# Designing an antibody Fv against a bacterial glyoxalase/bleomycin resistance protein/dioxygenase

Target sequence: MIEPGKNIAIKVPLHKWEETVAYYRDRVGLKVTKELKNSIGFSFGNMTLWIDRVEQQSQVDIWLELFTDDPDKAIETLGSPVRDELEPLDDVNGHWTSDPAGVILLVRNE

Starting Fv, with each chain numbered sequentially: VH: EVQLVESGGGLVQPGGSLRLSCAASEFDVDEKLMSWVRQAPGKGLEWVSVISKKEDIKYADSVKGRFTISRDSSKNTLYLQMNSLRAEDTAVYYCARLSPKKGFDYWGQGTLVTVSS VL: DIQMTQPPSPLFASVGDRVTITCRASQSIRKTLAWYQQKPGKAPKLLIYKASNLNSGVPSRFSGSGSETEFTLTISSLQPDDFATYYCQQTFKSPYTFGQGTKVEIK

Predicted starting complex, target first:
């Protein structure tokens, strides 16, 4: 069974990060719920919207989270390529993958 | 090499509070799943709490509402704030790094908490 | 919660014996099972992960097998250093539960 996760992440290049955080905090007025070294989490309905600072990207990407109790089986069901080269998963039991439009998905157990 | 060093254990009365610390070396504590595991004298291992990279936090039912896991990235240190302590909280408390696909690959040597009048 | 069940302690054995310790999960955990060794006064040590993979530095006399709900740790020829307590643990889903432990004692 594959279910929606709790997190959406916007991966932002280093030079745009502070201004993007300020945009959501000050102009949109979203509530900051978590402040991490390289990420700011905002309340976003029943989800968290993360603005993540990344050095390796020159473009903005959106990454979505899906929950499953069996990530390997979920990848088979989705029929999409494993993309674990994108980011280390040392702290997550899961896989990176892409939907047909190229949107990055994290498919994880909790 | 990866090292985890716990401190802050001691003798405390029931209803009291204590804060445990776990200093990490050779990795950033805010980039890994970090956990507390305890072991009452002569008993088995009991998972207590975990904090993830994105600060998703989970607790064992036996400590919910009384214990708080946290970390300080500037000091590279994991914490466990223990409030409303009970005799059954008496245990050696281990700090451990969790790899979900692998398990608890690194452990500290533990710090003893004794809750007794 | 996923319950992990190990055989009653202690398990008595002699040096040179083949020792088998079982672990049962209350529901499928695929292969997401770890085995730990613990000696008195020491922290646990990871032996086996993903049911069958030997952790770095662990002697080859240790092996693991199983999947889903039934798992086994085997010590092919027990050495004096192997008298200890062994725990299984699932890391499939929180709470990350341990078995109650199986102590291997000298016969």
């Amino acid at each position: 069974m594959i279910e929606p996760g709790k997190n959406i992440a916007i991966k932002v290049p280093l030079h745009k990060w502070e201004e993007t955080v300020a945009y959501y905090r000050d102009r949109v007025g979203l509530k900051v719920t978590k402040e991490l070294k390289n990420s700011i989490g905002f309340s976003f309905g029943n989800m968290t919207l993360w603005i993540d600072r990344v050095e390796q990207q020159s473009q903005v990407d959106i990454w979505l989270e899906l929950f499953t109790d069996d990530p390997d089986k979920a990848i088979e069901t989705l029929g999409s390529p494993v993309r674990d080269e994108l980011e280390p998963l040392d702290d997550v039991n899961g896989h990176w993958t892409s939907d047909p439009a190229g949107v990055i998905l994290l498919v994880r157990n909790e | 090499e990866v090292q985890l060093v716990e401190s802050g254990g001691g003798l405390v009365q029931p209803g009291g509070s204590l804060r445990l610390s776990c200093a990490a070396s050779e990795f950033d504590v805010d980039e890994k799943l970090m956990s507390w595991v305890r072991q009452a004298p002569g008993k088995g291992l009991e998972w207590v709490s975990v904090i993830s990279k994105k600060e998703d936090i989970k607790y064992a039912d036996s400590v919910k509402g009384r214990f708080t896991i946290s970390r300080d990235s500037s000091k590279n240190t994991l914490y466990l704030q223990m409030n409303s302590l009970r005799a059954e909280d008496t245990a050696v408390y281990y700090c451990a790094r969790l790899s979900p696909k692998k398990g608890f690959d690194y452990w500290g040597q533990g710090t003893l908490v004794t809750v007794s009048s | 919660d996923i319950q992990m069940t190990q055989p009653p302690s202690p398990l008595f054995a002699s040096v040179g014996d083949r020792v088998t310790i079982t672990c049962r999960a209350s529901q499928s955990i695929r292969k997401t099972l770890a085995w730990y060794q613990q000696k008195p006064g020491k922290a646990p040590k990871l032996l086996i992960y993903k049911a069958s993979n030997l952790n770095s530095g662990v002697p080859s006399r240790f092996s693991g097998s199983g999947s889903e709900t039934e798992f086994t740790l085997t010590i092919s020829s027990l050495q004096p250093d192997d008298f200890a307590t062994y725990y299984c643990q699932q890391t499939f889903k929180s709470p990350y539960t341990f078995g109650q432990g199986t102590k291997v004692e000298i016969k």

All structures and effects described here are predictions from a model, and none has been tested in an experiment.

## The heavy-chain loops

The first mutant combines heavy-chain Asp30Ser and Lys53His, and predicted affinity falls sharply. In the starting design, Asp30 only grazes target Lys37, and Lys53 is just within reach of target Leu36, Glu87 and Asp91. The mutant cannot be placed on the target with confidence, and such faint contacts do not explain why.

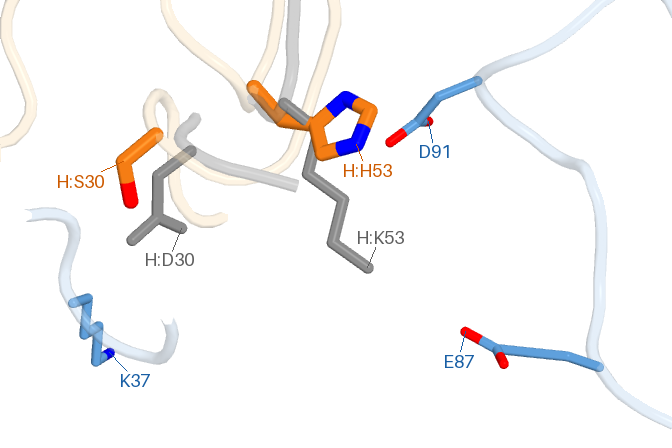
Heavy-chain Lys53His and Asp30Ser near target Lys37, Glu87 and Asp91, with old side chains in gray, new ones in orange and target residues in blue. The close-ups each come from a single predicted structure, whose polar contacts are dashed; some don't hold up in repeat predictions, and the text doesn't count them.

Heavy-chain Glu55Met with Lys101His gives a large predicted loss. Glu55 originally rests against target Lys34 and Leu36, with a backbone hydrogen bond to Lys34, while Lys101 bonds to the backbone of target Gly94. No reliable binding geometry emerges, and either mutation could be responsible.

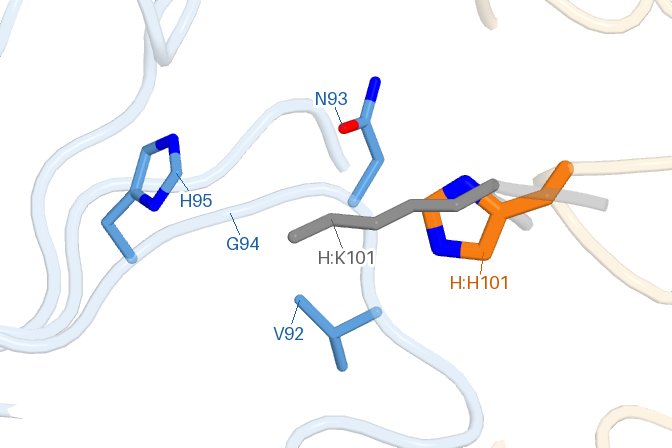
Heavy-chain Lys101His beside target Val92, Asn93, Gly94 and His95.

With heavy-chain Lys32His and Pro100His, the modelled interface deteriorates badly. Lys32 starts with a salt bridge to target Asp90, and Pro100 lies along target Asp91, Val92 and Asn93. A mostly neutral histidine may be a poor substitute for either a charge or a compact ring, though the mutant's placement is too uncertain to tell.

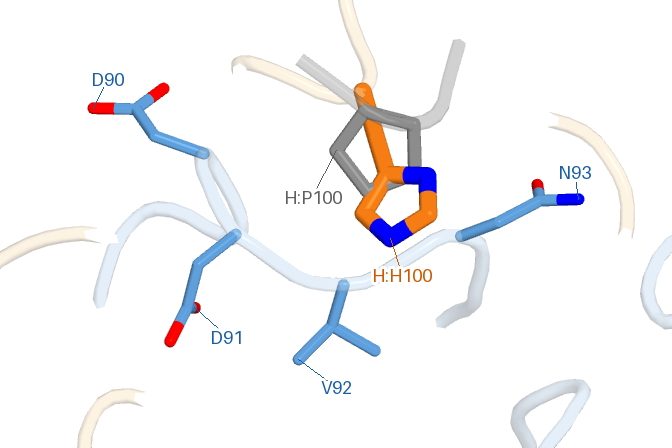
Heavy-chain Pro100His at the target loop from Asp90 to Asn93.

Next come heavy-chain Lys54Asp and light-chain Tyr96Asn, and predicted affinity decreases steeply. Lys54 hydrogen-bonds to target Ser39 and, through its backbone, to Lys34; it also touches Trp50 and pairs with Asp52. Tyr96 bonds to target Glu110. The mutant has no dependable modelled position, but an aspartate could repel Asp52, and asparagine may be too short to reach Glu110.

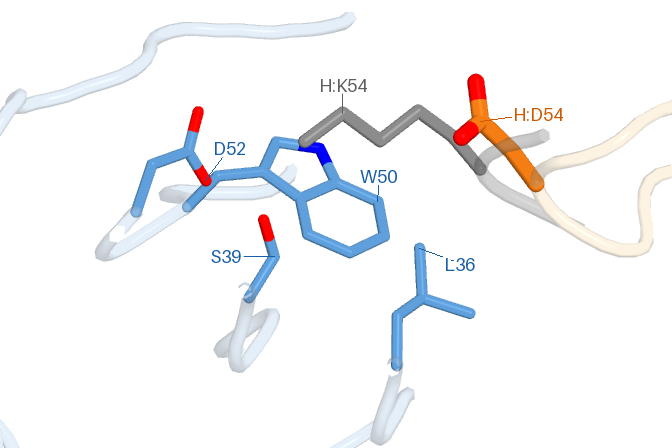
Heavy-chain Lys54Asp among target Leu36, Ser39, Trp50 and Asp52.

Heavy-chain Lys54Tyr, made alone, increases predicted affinity. The tyrosine ring settles against target Trp50 and Trp63, and a hydrogen bond to Asp52 replaces the salt bridge. Tyrosine probably suits this site because it offers a broad face to the tryptophans and a polar tip to the acid. The gain comes even though the bonds to target Lys34 and Ser39 disappear, as do the contacts from heavy-chain Lys32, Leu33 and Lys101 to target Asp90, Asp91 and Gly94. This becomes the best design so far.

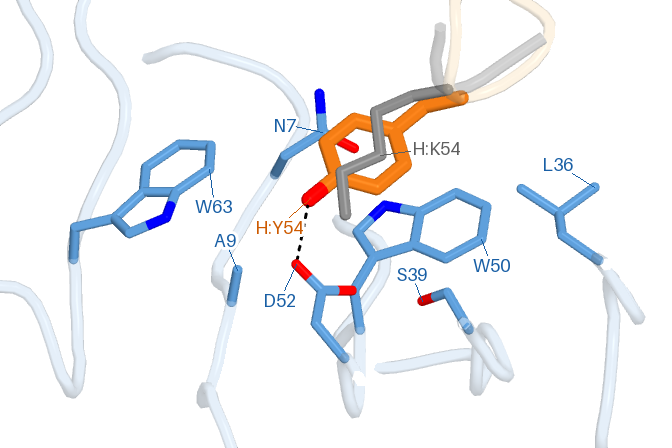
Heavy-chain Lys54Tyr with target Trp50, Asp52, Trp63 and their neighbours.

## The CDR3 loops and the target surface around Asn93

Heavy-chain Asp30Ser and Lys32Asp, together with light-chain Phe92Asp and Lys93Tyr, produce a large predicted loss against that design. Beforehand, Lys32 pairs with target Asp91, the Phe92 backbone bonds to target Asn109, and Asp30 and Lys93 only skim the surface. The mutant finds no convincing fit. Trading lysines away and introducing aspartates plausibly works against such an acidic region, but no single mutation can be blamed.

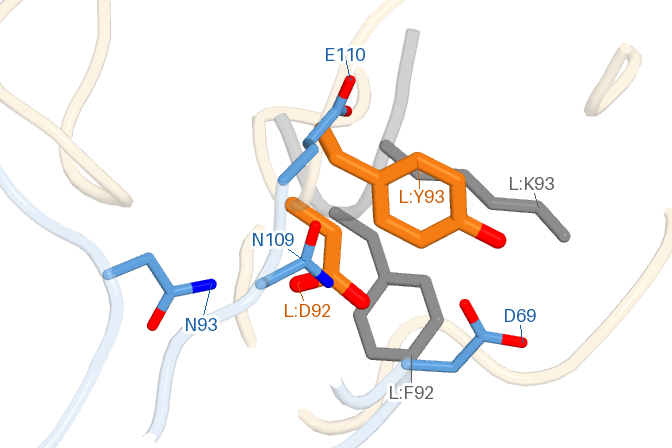
Light-chain Phe92Asp and Lys93Tyr, laid onto the earlier design's pose, near target Asp69, Asn93, Asn109 and Glu110.

Pairing heavy-chain Ser99Asn with light-chain Phe92Trp improves the modelled interface greatly. Asn99 leans on target Asp90, where serine bonded to the backbone. Trp92 keeps the backbone hydrogen bond to target Asn109, adds one to Asn93, and presses against Pro71 and Asn93, suggesting that the larger ring covers surface phenylalanine left open. Heavy-chain Lys32, Leu33 and Lys101 also regain their contacts with target Asp90, Asp91 and Gly94. The mutations share the credit, and both are carried forward.

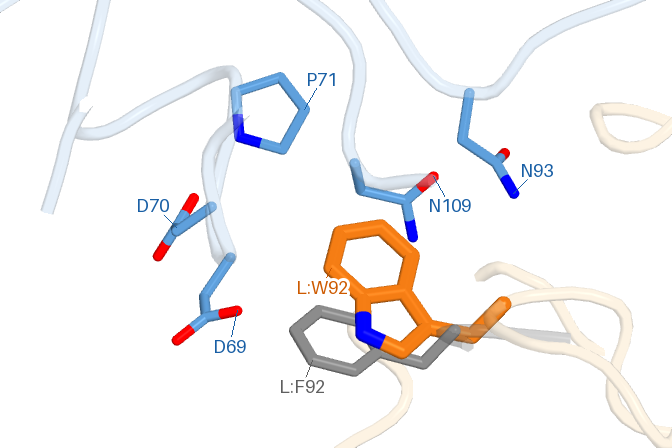
Light-chain Phe92Trp beside target Asp69, Asp70, Pro71, Asn93 and Asn109.

The next mutant adds heavy-chain Asp56Arg, Pro100Val and Phe104Ile plus light-chain Arg30Lys, for a predicted gain. Asp56 had no lasting contact, whereas Arg56 forms a salt bridge with target Glu110 and bonds to the Asp91 backbone, at the price of sitting near the positive target Arg108. Val100 extends proline's contact with target Asp91 and Val92 to Asn93. It also makes a backbone-to-backbone hydrogen bond with Asp90, probably using the amide hydrogen that proline lacks. Lys30 pairs with target Asp72 as well as Asp70, while position 104 has no steady contact before or after.

Elsewhere, heavy-chain Asp28 and Asp30 engage target Leu36 and Lys37 more closely, while heavy-chain Lys32, Glu55 and Lys101 let go of target Asp90, Leu36 and Gly94. The individual contributions cannot be separated, and all four mutations enter the best design so far.

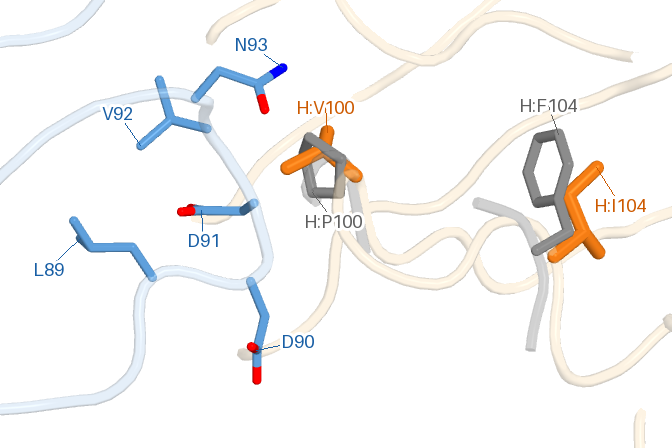
Heavy-chain Pro100Val and Phe104Ile, shown with target Leu89 through Asn93.

## Around target Lys34, Lys37 and Pro71

Heavy-chain Glu55Gly leaves predicted affinity essentially unchanged. Glutamate lies against target Lys34 and forms a salt bridge with it, while glycine makes no steady contact. The ion pair apparently adds little, perhaps because water solvates these charges about as well. Glu55 stays.

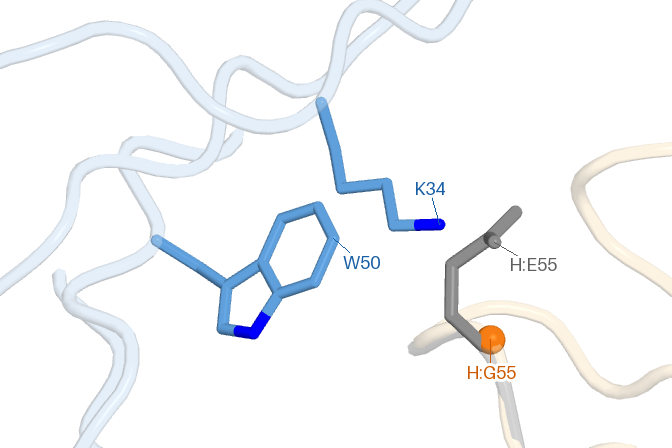
Heavy-chain Glu55Gly near target Lys34 and Trp50.

Predicted affinity decreases with heavy-chain Asp28Met and light-chain Trp92Arg. Met28 still touches target Lys37 but cannot form the salt bridge. Arg92 keeps the backbone bonds to target Asn93 and Asn109, yet loses the ring's close fit against Pro71 and Asn93. Heavy-chain Arg56 also moves its backbone-directed bond from target Asp91 to Glu110. The result is consistent with a need for a large ring at 92, although the lost charge at 28 could matter too.

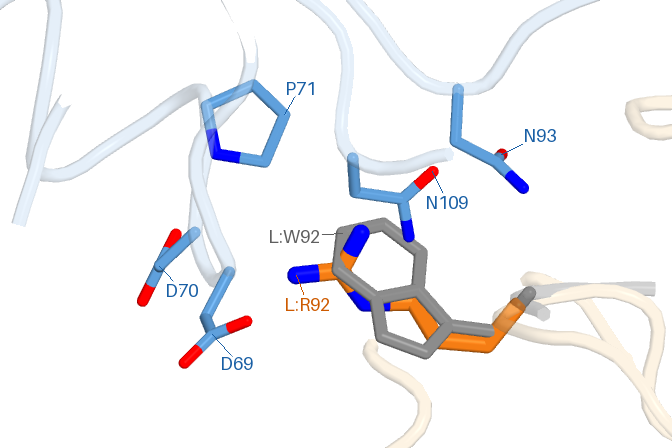
Light-chain Trp92Arg with target Asp69, Asp70, Pro71, Asn93 and Asn109.

## Target Glu110 and the Asp90 loop

Light-chain Ser94Tyr brings a predicted loss. Serine hydrogen-bonds to target Glu110 through both backbone and side chain; tyrosine keeps the backbone bond and otherwise just rests against it. Light-chain Tyr96 and heavy-chain Arg56 lose their hydrogen bond and salt bridge to Glu110, with Arg56 moving from target Asp91 toward Phe67 and the Glu110 backbone. The bulky ring seems to disturb a polar network that serine fits neatly.

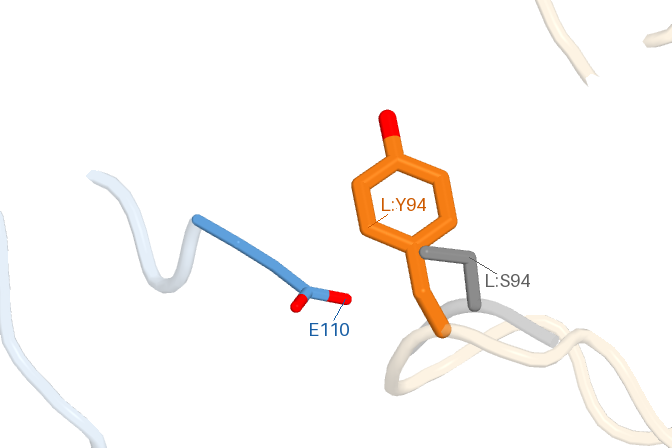
Light-chain Ser94Tyr at target Glu110.

The modelled interface is about as good with heavy-chain Val100Asn. Asparagine preserves the backbone bond to target Asp90 and the contact along Asp91 to Asn93, and adds a bond to the Val92 backbone. Heavy-chain Lys101 now touches target Asp90, while Arg56 releases Asp91. Backbone pairing and modest size may count for more here than polarity. Valine is retained.

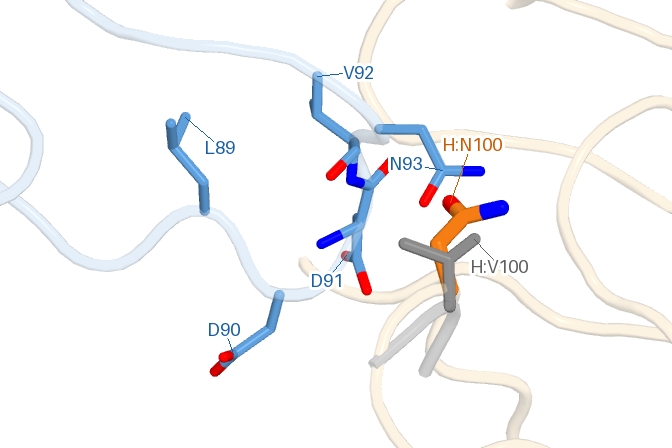
Heavy-chain Val100Asn along target Leu89 through Asn93.

Heavy-chain Arg56Tyr makes no appreciable difference to predicted affinity. Arginine's links to target Glu110 and Asp91 go, but so does its proximity to the like-charged Arg108. Tyrosine instead hydrogen-bonds to target Asn7 and Glu65 and nestles against Glu65, Phe67 and Arg108. These different arrangements appear to be worth about the same, and Arg56 remains.

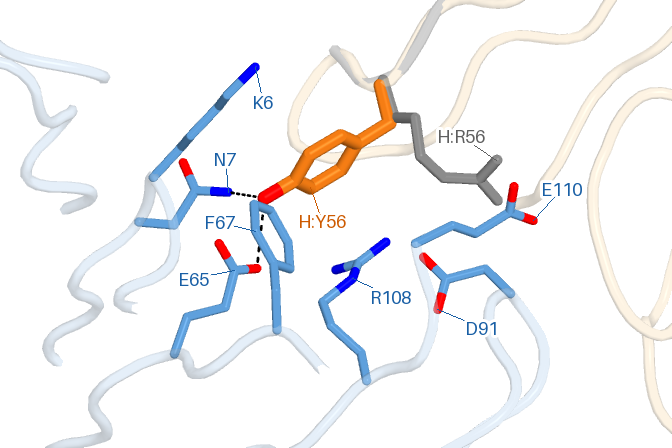
Heavy-chain Arg56Tyr amid target Asn7, Glu65, Phe67, Asp91, Arg108 and Glu110.

## The tryptophan patch and the light-chain CDR3

Heavy-chain Asp28Phe, Asp30Ile, Leu33Phe and Tyr54Phe together cause a large drop in predicted affinity. The new residues at 28, 30 and 33 still touch target Lys37, Leu36 and Asp91, respectively, but the salt bridge and hydrogen bond to Lys37 vanish. Phe54 reaches only target Trp50, giving up Asp52 and Trp63. Heavy-chain Asn99 and Val100 also lose their hold on target Asp90. Greasier side chains seem a poor exchange for these polar contacts, though the damage cannot be assigned to one site.

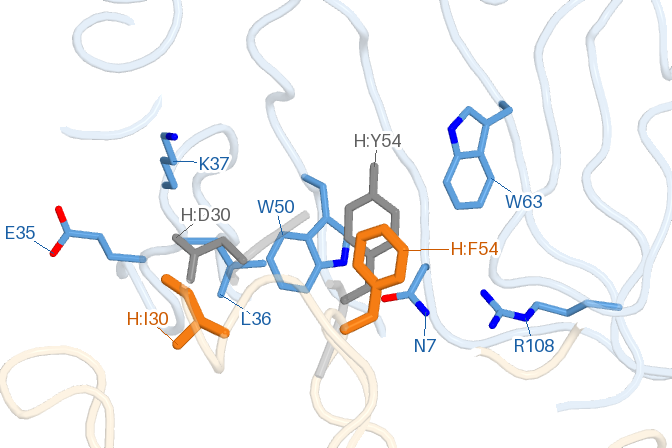
Heavy-chain Tyr54Phe and Asp30Ile near target Leu36, Lys37, Trp50 and Trp63.

With light-chain Tyr96Trp, the modelled interface deteriorates. Tyrosine hydrogen-bonds to target Glu110, which tryptophan scarcely reaches. Heavy-chain Arg56 loses its links to target Glu110 and Asp91, and light-chain Lys93 slips off Glu110. Heavy-chain Lys58 picks up a salt bridge there, apparently without compensating. The placement of the tyrosine hydroxyl probably matters more than ring size.

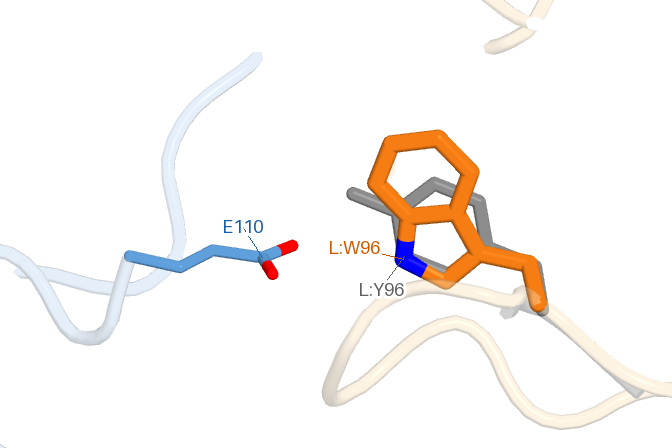
Light-chain Tyr96Trp at target Glu110.

Combining light-chain Ser94Pro with Tyr96Trp also decreases predicted affinity relative to the best design so far. Proline touches target Glu110 but has neither a hydroxyl nor an amide hydrogen to donate, and Trp96 makes no lasting contact. Heavy-chain Lys58 again replaces Arg56 as the salt-bridge partner of Glu110. Since Tyr96Trp is unfavorable alone, proline's own cost is unclear.

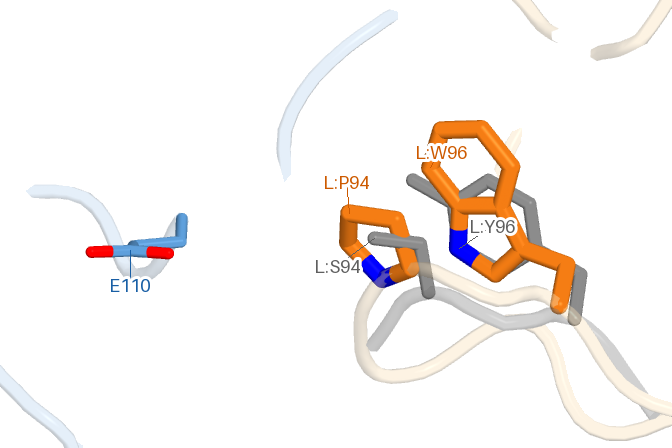
Light-chain Ser94Pro and Tyr96Trp beside target Glu110.

Heavy-chain Glu31Asp, Lys53Asn and Tyr54Leu, with light-chain Lys93Gly, lead to a large predicted loss. Position 31 stays marginal, but Asn53 gives up the salt bridge to target Asp52, and Leu54 retains only its contact with target Trp50. Gly93 loses the salt bridge to target Asp69 and most of the contact with Glu110, while heavy-chain Arg56 switches its salt bridge from target Glu110 to Glu65. Leaving these acids without their partners is a likely contributor, although the mutations are not tested separately.

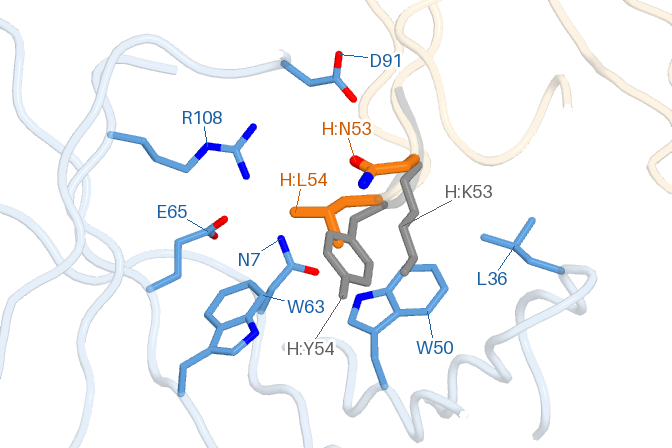
Heavy-chain Tyr54Leu and Lys53Asn with target Leu36, Trp50, Trp63 and nearby residues.

## What this target wants

The best design overall carries heavy-chain Lys54Tyr, Asp56Arg, Ser99Asn, Pro100Val and Phe104Ile, and light-chain Arg30Lys and Phe92Trp. Its interface is modelled with confidence, and its predicted affinity is far above that of the starting design.

Final Fv: VH: EVQLVESGGGLVQPGGSLRLSCAASEFDVDEKLMSWVRQAPGKGLEWVSVISKYERIKYADSVKGRFTISRDSSKNTLYLQMNSLRAEDTAVYYCARLNVKKGIDYWGQGTLVTVSS VL: DIQMTQPPSPLFASVGDRVTITCRASQSIKKTLAWYQQKPGKAPKLLIYKASNLNSGVPSRFSGSGSETEFTLTISSLQPDDFATYYCQQTWKSPYTFGQGTKVEIK

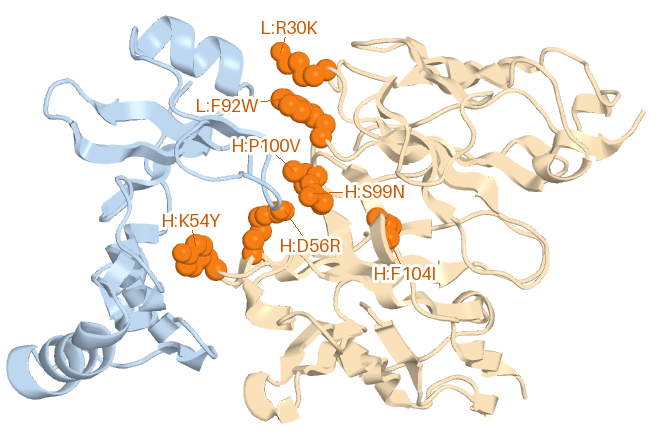
The final complex, with the target in pale blue, the binder in pale orange and the side chains that differ from the start as orange spheres.

The predictions favor aromatic residues at specific sites. The clearest is tyrosine at heavy-chain 54, covering target Trp50 and Trp63 while bonding to Asp52. Tryptophan at light-chain 92, against target Pro71 and Asn93, is also favored, though it is only tested alongside other mutations.

They also favor hydrogen-bond donors and positive charges facing the target's acids. Light-chain Ser94 and Tyr96 hold Glu110, light-chain Lys30 and Lys93 meet Asp69, Asp70 and Asp72, and heavy-chain Lys53 meets Asp52. Target Lys37 has the opposite charge and is served by heavy-chain Asp28 and Asp30. Along the target's Asp90 loop, heavy-chain 100 can be valine or asparagine, both of which pair through the backbone. Heavy-chain 56 accepts arginine or tyrosine, and heavy-chain 55 can do without its side chain.

The models argue against bulkier residues at light-chain 94 and 96. They also disfavor combinations that add acids opposite the target's acidic patches, or that strip out polar partners in exchange for hydrophobic contact alone.